The target was an HPt domain-containing protein from Robiginitomaculum sp., possibly a single domain of it: MFEDDDFELPDDLAAMADAAGAALAGMGEEFAAGAEGDAGALKGHLEKAAQSVDDEGFQQNMARAFGIAHDLKGQGSTFGYNLVTEIAGHLCTLTRPQNNPGRETLPQIQVCAQALLDVLAGRIDGDGGTIGVRLRETLGIG

The starting binder was a nanobody, numbered here sequentially along its chain: EVQLVESGGGVVQPGGSLRLSCVASRITFQMLIMAWYRQTPGNQRDWLATIFYSGGAYYADSVKGRFTVSRDNAKNTVYLQMNSLRPEDTALYYCRDEISDYWGQGTLVTVSS

Predicted complex (target, then binder):
Amino acid sequence: MFEDDDFELPDDLAAMADAAGAALAGMGEEFAAGAEGDAGALKGHLEKAAQSVDDEGFQQNMARAFGIAHDLKGQGSTFGYNLVTEIAGHLCTLTRPQNNPGRETLPQIQVCAQALLDVLAGRIDGDGGTIGVRLRETLGIG
Amino acid sequence: EVQLVESGGGVVQPGGSLRLSCVASRITFQMLIMAWYRQTPGNQRDWLATIFYSGGAYYADSVKGRFTVSRDNAKNTVYLQMNSLRPEDTALYYCRDEISDYWGQGTLVTVSS
Repeated sequence: MFEDDDFELPDDLAAMADAAGAALAGMGEEFAAGAEGDAGALKGHLEKAAQSVDDEGFQQNMARAFGIAHDLKGQGSTFGYNLVTEIAGHLCTLTRPQNNPGRETLPQIQVCAQALLDVLAGRIDGDGGTIGVRLRETLGIG
Repeated sequence: EVQLVESGGGVVQPGGSLRLSCVASRITFQMLIMAWYRQTPGNQRDWLATIFYSGGAYYADSVKGRFTVSRDNAKNTVYLQMNSLRPEDTALYYCRDEISDYWGQGTLVTVSS
């Protein structure tokens, strides 16, 4: 009595599913590692904006921070980091150049940028669970 | 495997201050995301503050401005500085590792009026 077809077919499908799962997990980690660096660069631009003595330097660094936030907003949910998309989206609103954000908004923006780095460094994927709830409340995300 | 030990609780007058400590038992444990909670009799544990290894600290509205969470990574310790204490702050205070869901035993804070 032979059952080779049934046994081999389930084993092949399981192996393919395992390989796909491993590839997806690797893509998520690769995203998170790169995005952590981007969040650090975003913070760096905000620090330079805070230190700038002229409006041109301030606005240039704020625009750079916006660009990074915009990219992370666009990528986060695709790679399983919905909370990153939410925080980055909030940062986009706060830093959008057409809103001409002033220096008085910088402390709020810096808190959000720190939260973005914290989530990525901590690998808080998805909607972040309990941590996500606490961050949304603290940051005023809706 | 990891044990979290809170200390620093005690009795204090309203308006007073206390500093709580939470020490992790394993020196190699990085305490990536640590939080403070408190519990009053008959109630669920309330979140107070969270601190990330990467530096961010976040607070519940009820304690914002009065409580400060901090960390000393060399000592594997997280702190909760509590100022302007009020009778409603009387509770058992816990630290928690948010990643592994380890809890400490708690340290009692009593604010007597």

All the structures and binding outcomes below were predicted by computation, with no affinity measurements behind them.

The first trial combined Y53F and S54T in the binder's CDR2 and was predicted to improve binding. Y53 had made no steady contact, whereas F53 packed against the target's A121 and G122, a small nonpolar patch that plausibly suited a ring without a hydroxyl. T54 kept serine's hydrogen bond to target D118 but lost the backbone bond to Q114. Elsewhere, the binder's framework Y37 gained a hydrogen bond to target R134, while binder I33 left target I124 and binder G56 lost its backbone bond to D118. Neither replacement could be credited alone, and both entered the working design.

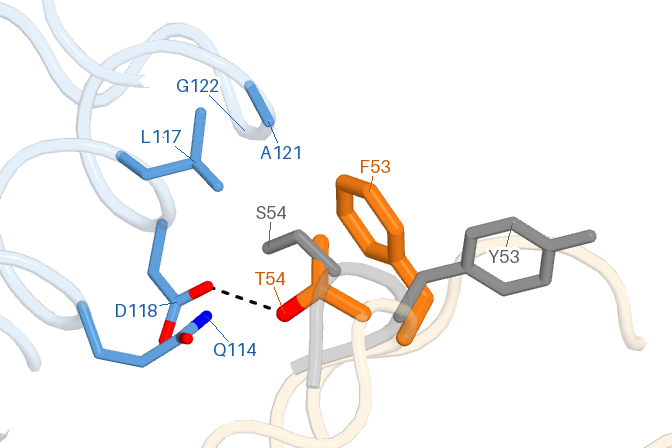
Y53F and S54T near target Q114, D118, A121 and G122, with old side chains in gray, new ones in orange and target residues in blue. In every panel, a dashed line is a polar contact in that particular model; the text counts only contacts that most of the models share.

Trial 2 made T50N and F52Y, also in CDR2, and was far inferior by the score. T50 had only grazed target R134, but F52 had packed on the target's D118 and I131. The variant could not be placed with confidence, so its new contacts were unknown. An added hydroxyl may have been unwelcome in that partly hydrophobic site, although N50 could also have been responsible.

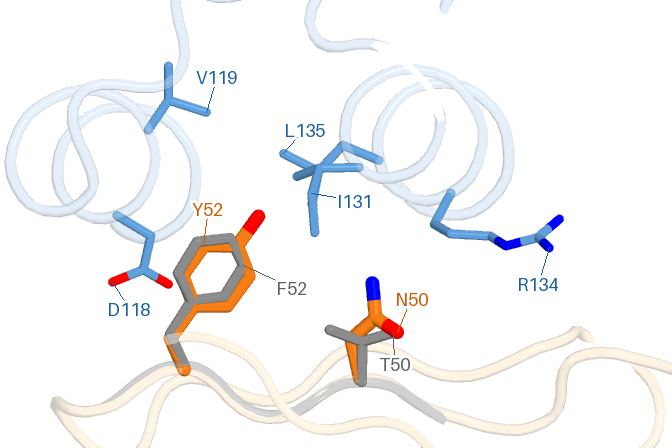
F52Y and T50N laid onto the earlier pose, near target D118, I131, R134 and L135.

In trial 3, F52A with F53Y was predicted to impair binding severely. Alanine removed the ring that had lain against target D118 and I131, and tyrosine restored a hydroxyl beside target A121 and G122. No reliable pose emerged, and the loss of nonpolar bulk at 52 was a likely contributor.

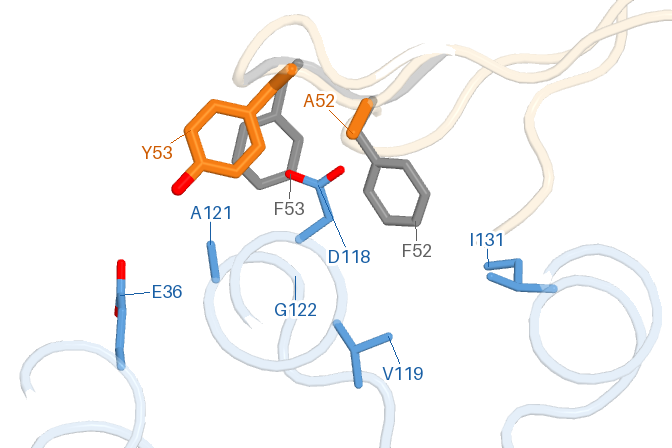
F52A and F53Y near target D118, A121, G122 and I131.

Trial 4 paired F52R with Y58H and proved much inferior by the score. Y58, in CDR2, had packed on the target's A115, D118, L135 and T138 while hydrogen bonding to D118 and the A115 backbone. Histidine offered a smaller ring with less reach, and arginine put a charge where F52 had met target I131. Either could have explained the absence of a convincing binding mode.

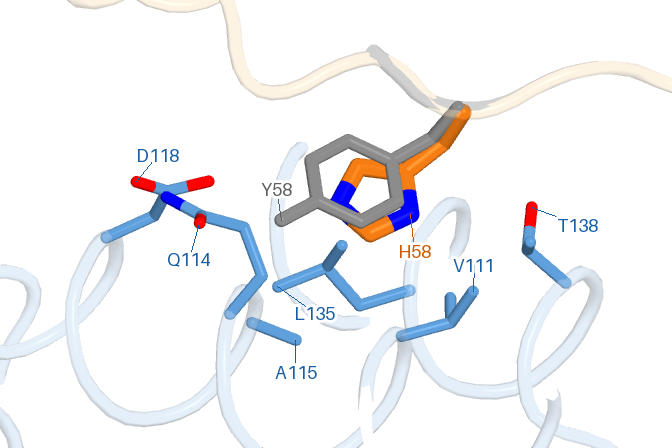
Y58H laid onto the earlier pose, near target A115, D118, L135 and T138.

Trial 5 changed CDR3 with E98Y and I99V, and predicted binding was greatly impaired. Y98 packed on target I131 as E98 had, while the shorter V99 lost isoleucine's glancing contact with the target's I124 and I131. Binder Y37 also lost its hydrogen bond to target R134. Removing a negative charge near that arginine may have mattered, but these modest contact changes did not fully explain so large a drop.

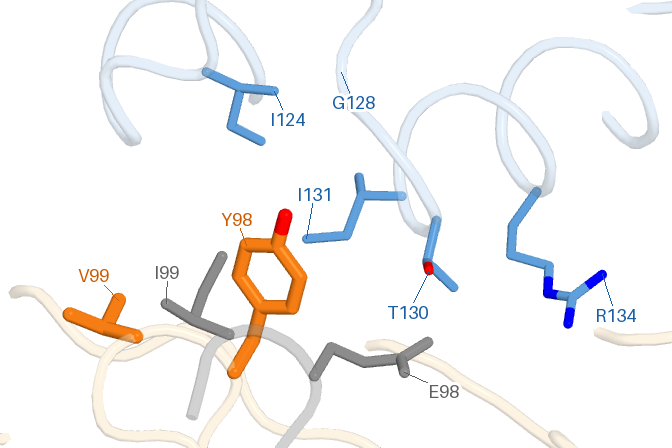
E98Y and I99V near target I124, I131 and R134.

The replacements in trial 6 were I33R and Y58L, which left the variant far inferior by the score. I33, in CDR1, had rested on target I131, an unpromising partner for a charged arginine. Leucine at 58 remained hydrophobic but had no hydroxyl to offer target D118 or the A115 backbone. With the pose uncertain, these explanations were only inferences from the old contacts.

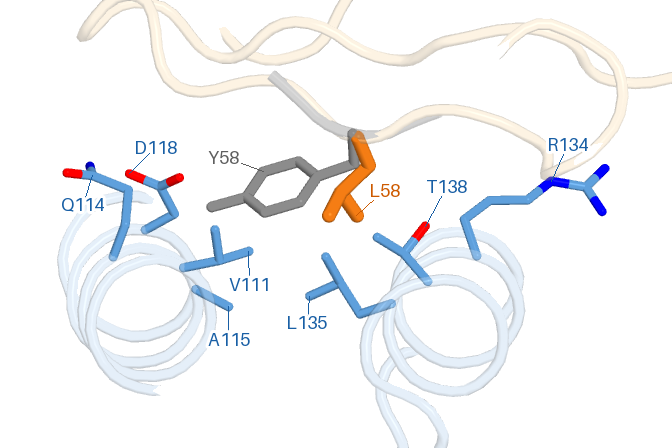
Y58L laid onto the earlier pose, near target A115, D118, L135 and T138.

Trial 7 introduced F53P and G56T in CDR2 and was predicted to impair binding. Where glycine had barely reached the target's Q114 and D118, T56 packed on and hydrogen bonded to both, and binder I33 and I99 gained packing on target I124. However, P53 gave up the target's A121 and G122, binder Y58 lost both its contacts with target A115, and the bond from binder Y37 to target R134 disappeared. The new contacts apparently did not make up for those displaced.

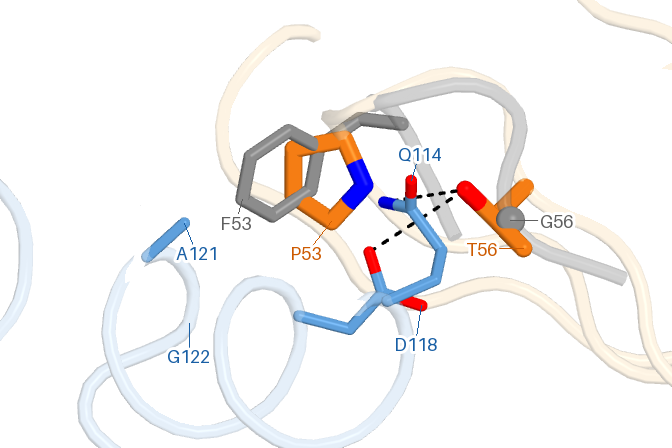
G56T and F53P near target Q114, D118, A121 and G122.

With F53R and Y58F, trial 8 was greatly inferior by the score. R53 found no steady partner in place of target A121 and G122. F58 lost both of tyrosine's hydrogen bonds and packed only on the target's R134 and L135, although binder I33 picked up target I124. This suggested that the hydroxyl helped hold the ring beside A115 and D118, but its share of the penalty could not be separated from that of R53.

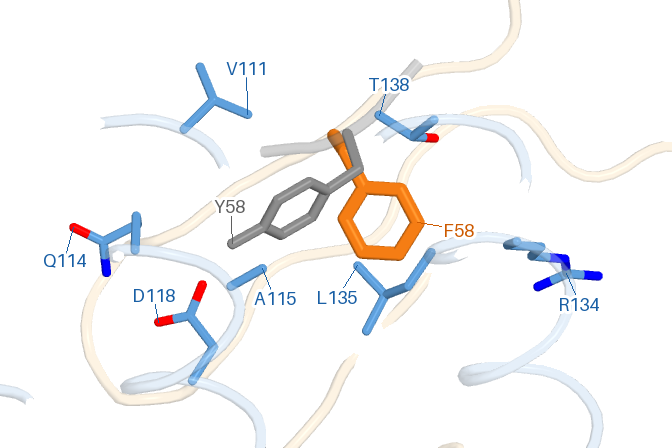
Y58F near target A115, D118, R134, L135 and T138.

Trial 9 tested T54K and G56L, with a large predicted impairment of binding. T54 had hydrogen bonded to target D118, and G56 had sat at the edge of target Q114 and D118. Lysine might seem a natural partner for aspartate, yet no dependable pose was found. Both new side chains may have been too large for a turn lying so close to the target helix.

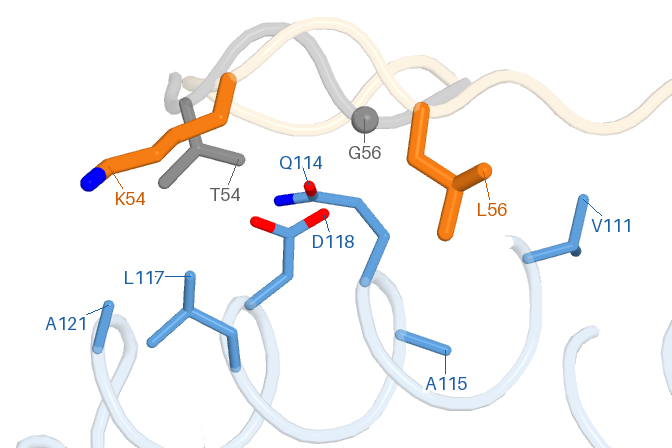
G56L and T54K near target Q114, A115 and D118.

T54N and E98T followed in trial 10, and the variant was markedly inferior by the score. Asparagine could still donate a hydrogen bond, though perhaps not with the geometry that threonine had presented to target D118. Threonine at 98 shortened the side chain that had packed on target I131 and removed its charge. The complex was too uncertain to show which change mattered.

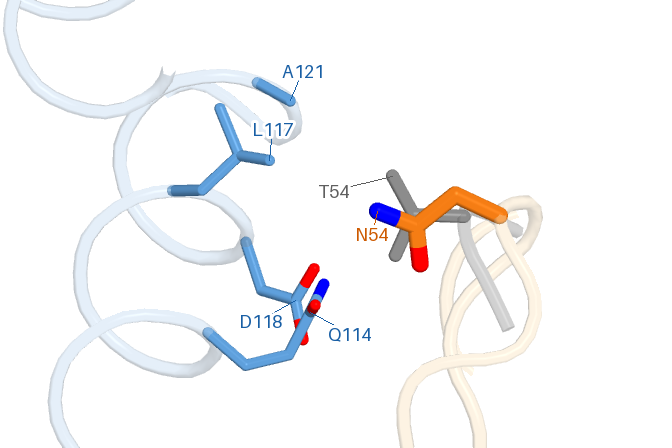
T54N laid onto the earlier pose, near target Q114, D118 and A121.

Trial 11 brought together F53Y and I99Y and was predicted to impair binding. Y53 kept target A121 but lost G122, while Y99 exchanged a marginal contact with target I124 and I131 for a hydrogen bond to the G122 backbone. Binder E98 traded its packing on I131 for a salt bridge with target R134, and binder I33 gained packing on I124. The added polar contacts were seemingly worth less than the packing surrendered.

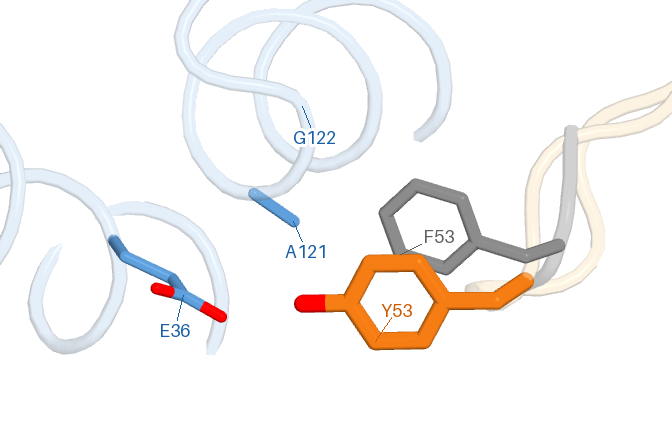
F53Y near target E36, A121 and G122.

Trial 12 made L32S in CDR1 and D101E in CDR3, and was superior by the score. Neither position touched the target steadily before or after, so direct contacts did not explain the gain. An indirect effect on the shape of the loops was possible but not established. Both replacements joined F53 and T54 in the working design.

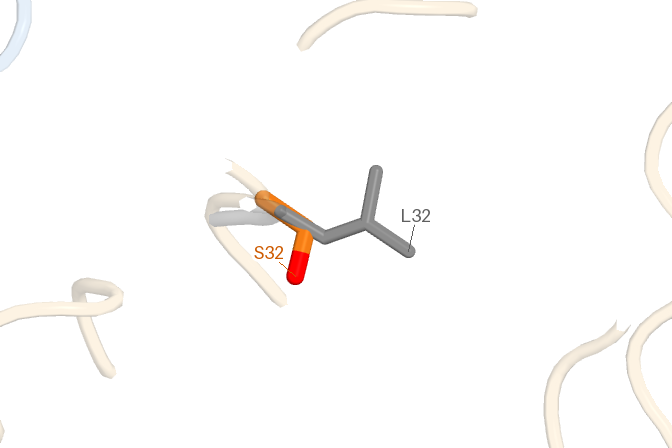
L32S, with no target residue close enough to be drawn.

In trial 13, T54I and Y58R were predicted to impair binding heavily. In the updated working design, Y58 hydrogen bonded to the backbone of target Q114 as well as to D118 and the A115 backbone. Arginine replaced that rigid ring with a flexible, charged chain, while isoleucine at 54 kept threonine's branching but lacked its hydroxyl for D118. The variant had no trustworthy pose, perhaps because both side-chain bonds to that aspartate were disturbed at once.

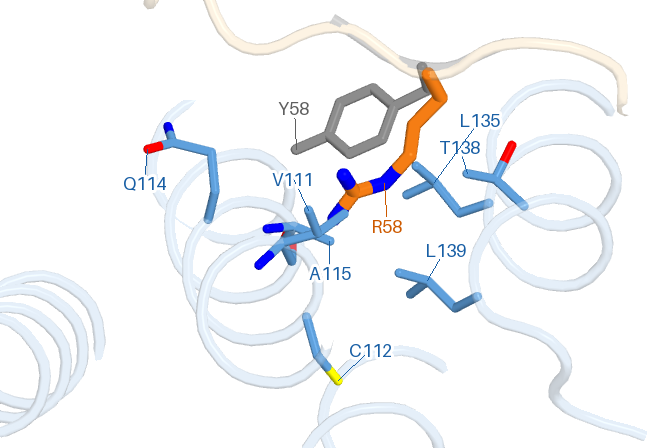
Y58R laid onto the earlier pose, near target Q114, A115, L135 and T138.

Trial 14, carrying F53V and Y58W, came out far inferior by the score. V53 merely brushed target A121, where phenylalanine had covered both A121 and G122. W58 packed broadly on the target's V111, Q114, A115, L135, T138 and L139 and still hydrogen bonded to D118, but it lost the packing on D118 and the bonds to the Q114 and A115 backbone. A wider footprint evidently could not offset the losses at the two positions.

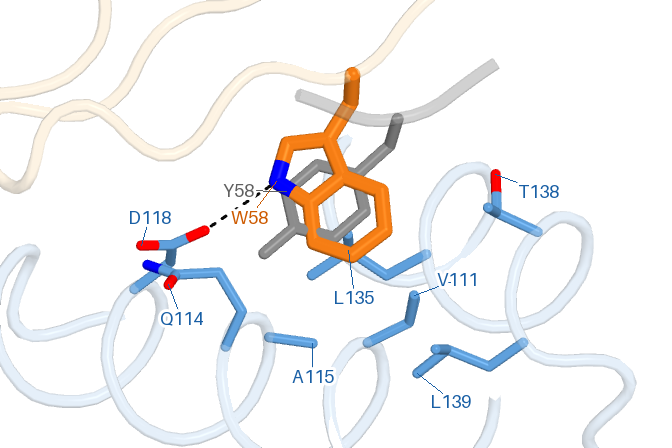
Y58W near target V111, Q114, A115, D118, L135, T138 and L139.

Trial 15 combined I33T with F53A, and binding was predicted to be impaired. I33 had by then been packing on both target I124 and I131, and T33 retained only I131. A53 made no steady contact in place of target A121 and G122, and binder Y58 stopped packing on target D118. Both smaller side chains probably left nonpolar surface uncovered.

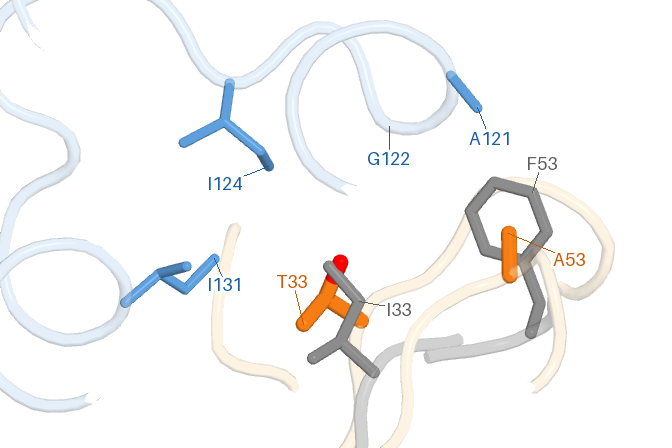
I33T and F53A near target A121, G122, I124 and I131.

For trial 16, the replacements F52K and R96S gave a design much inferior by the score. F52 had been packing on the target's D118, I131 and L135, whereas R96, in CDR3, had only skimmed target T130. No confident placement was obtained. As with arginine at 52, the nearby aspartate apparently did not compensate for putting a charge against hydrophobic residues, though R96 might also have supported its own loop.

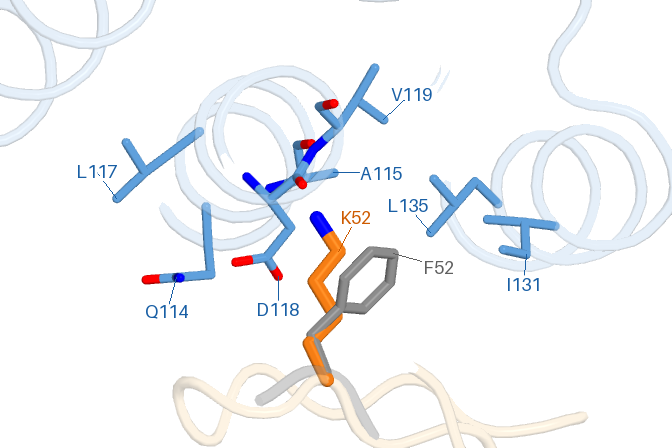
F52K laid onto the earlier pose, near target D118, V119, I131 and L135.

Trial 17 joined F52V to E98Y and was predicted to impair binding sharply. Both original side chains had packed on target I131, and the variant again lacked a reliable pose. Valine was nonpolar but probably too short to span target D118, I131 and L135 as phenylalanine had. E98Y had also been part of the inferior variant in trial 5, so valine could not be blamed alone.

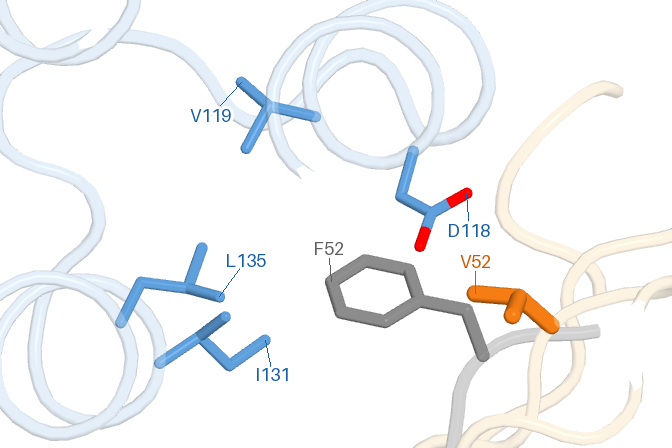
F52V near target D118, V119, I131 and L135.

The best design overall was that of trial 12, carrying L32S, Y53F, S54T and D101E. It was far superior to the start by the score, and its interface was predicted with confidence: EVQLVESGGGVVQPGGSLRLSCVASRITFQMSIMAWYRQTPGNQRDWLATIFFTGGAYYADSVKGRFTVSRDNAKNTVYLQMNSLRPEDTALYYCRDEISEYWGQGTLVTVSS

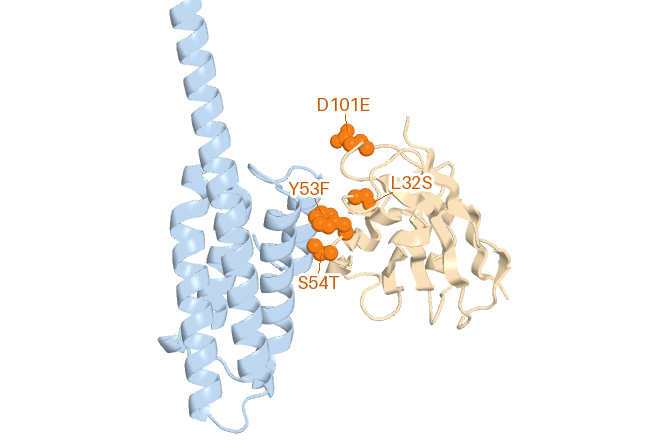
The whole final complex, with the target in pale blue, the binder in pale orange and the side chains that differ from the start as orange spheres.

The predictions favored a binder that met this largely helical surface mainly through CDR2, combining fitted rings with hydroxyls directed at target D118. They favored phenylalanine at binder position 52, against the target's D118, I131 and L135, and another at 53, over A121 and G122. At 58 they favored tyrosine, which packed on the target's A115, D118, L135 and T138 while bonding to D118 and the Q114 and A115 backbone. Position 54 suited a small hydrogen-bond donor such as threonine, with glycine retained at 56.

Around that core, the preferred binder kept hydrophobic I33 on target I124 and I131, and E98 on I131. Its framework contributed through Y37, bonded to target R134, and W47, packed on R134 and E137, while the backbone of binder Y59 bonded to target T138. S32 and E101 were favored together without contacting the target.

The predictions argued against replacing F52 or Y58, even with other aromatics, against shrinking I33 or F53, against putting long positive side chains at these positions or at 54, and against gaining new contacts at the expense of established packing. Because every trial changed two residues, these preferences were best supported where they recurred with different partners, as they did at binder positions 52, 53 and 58.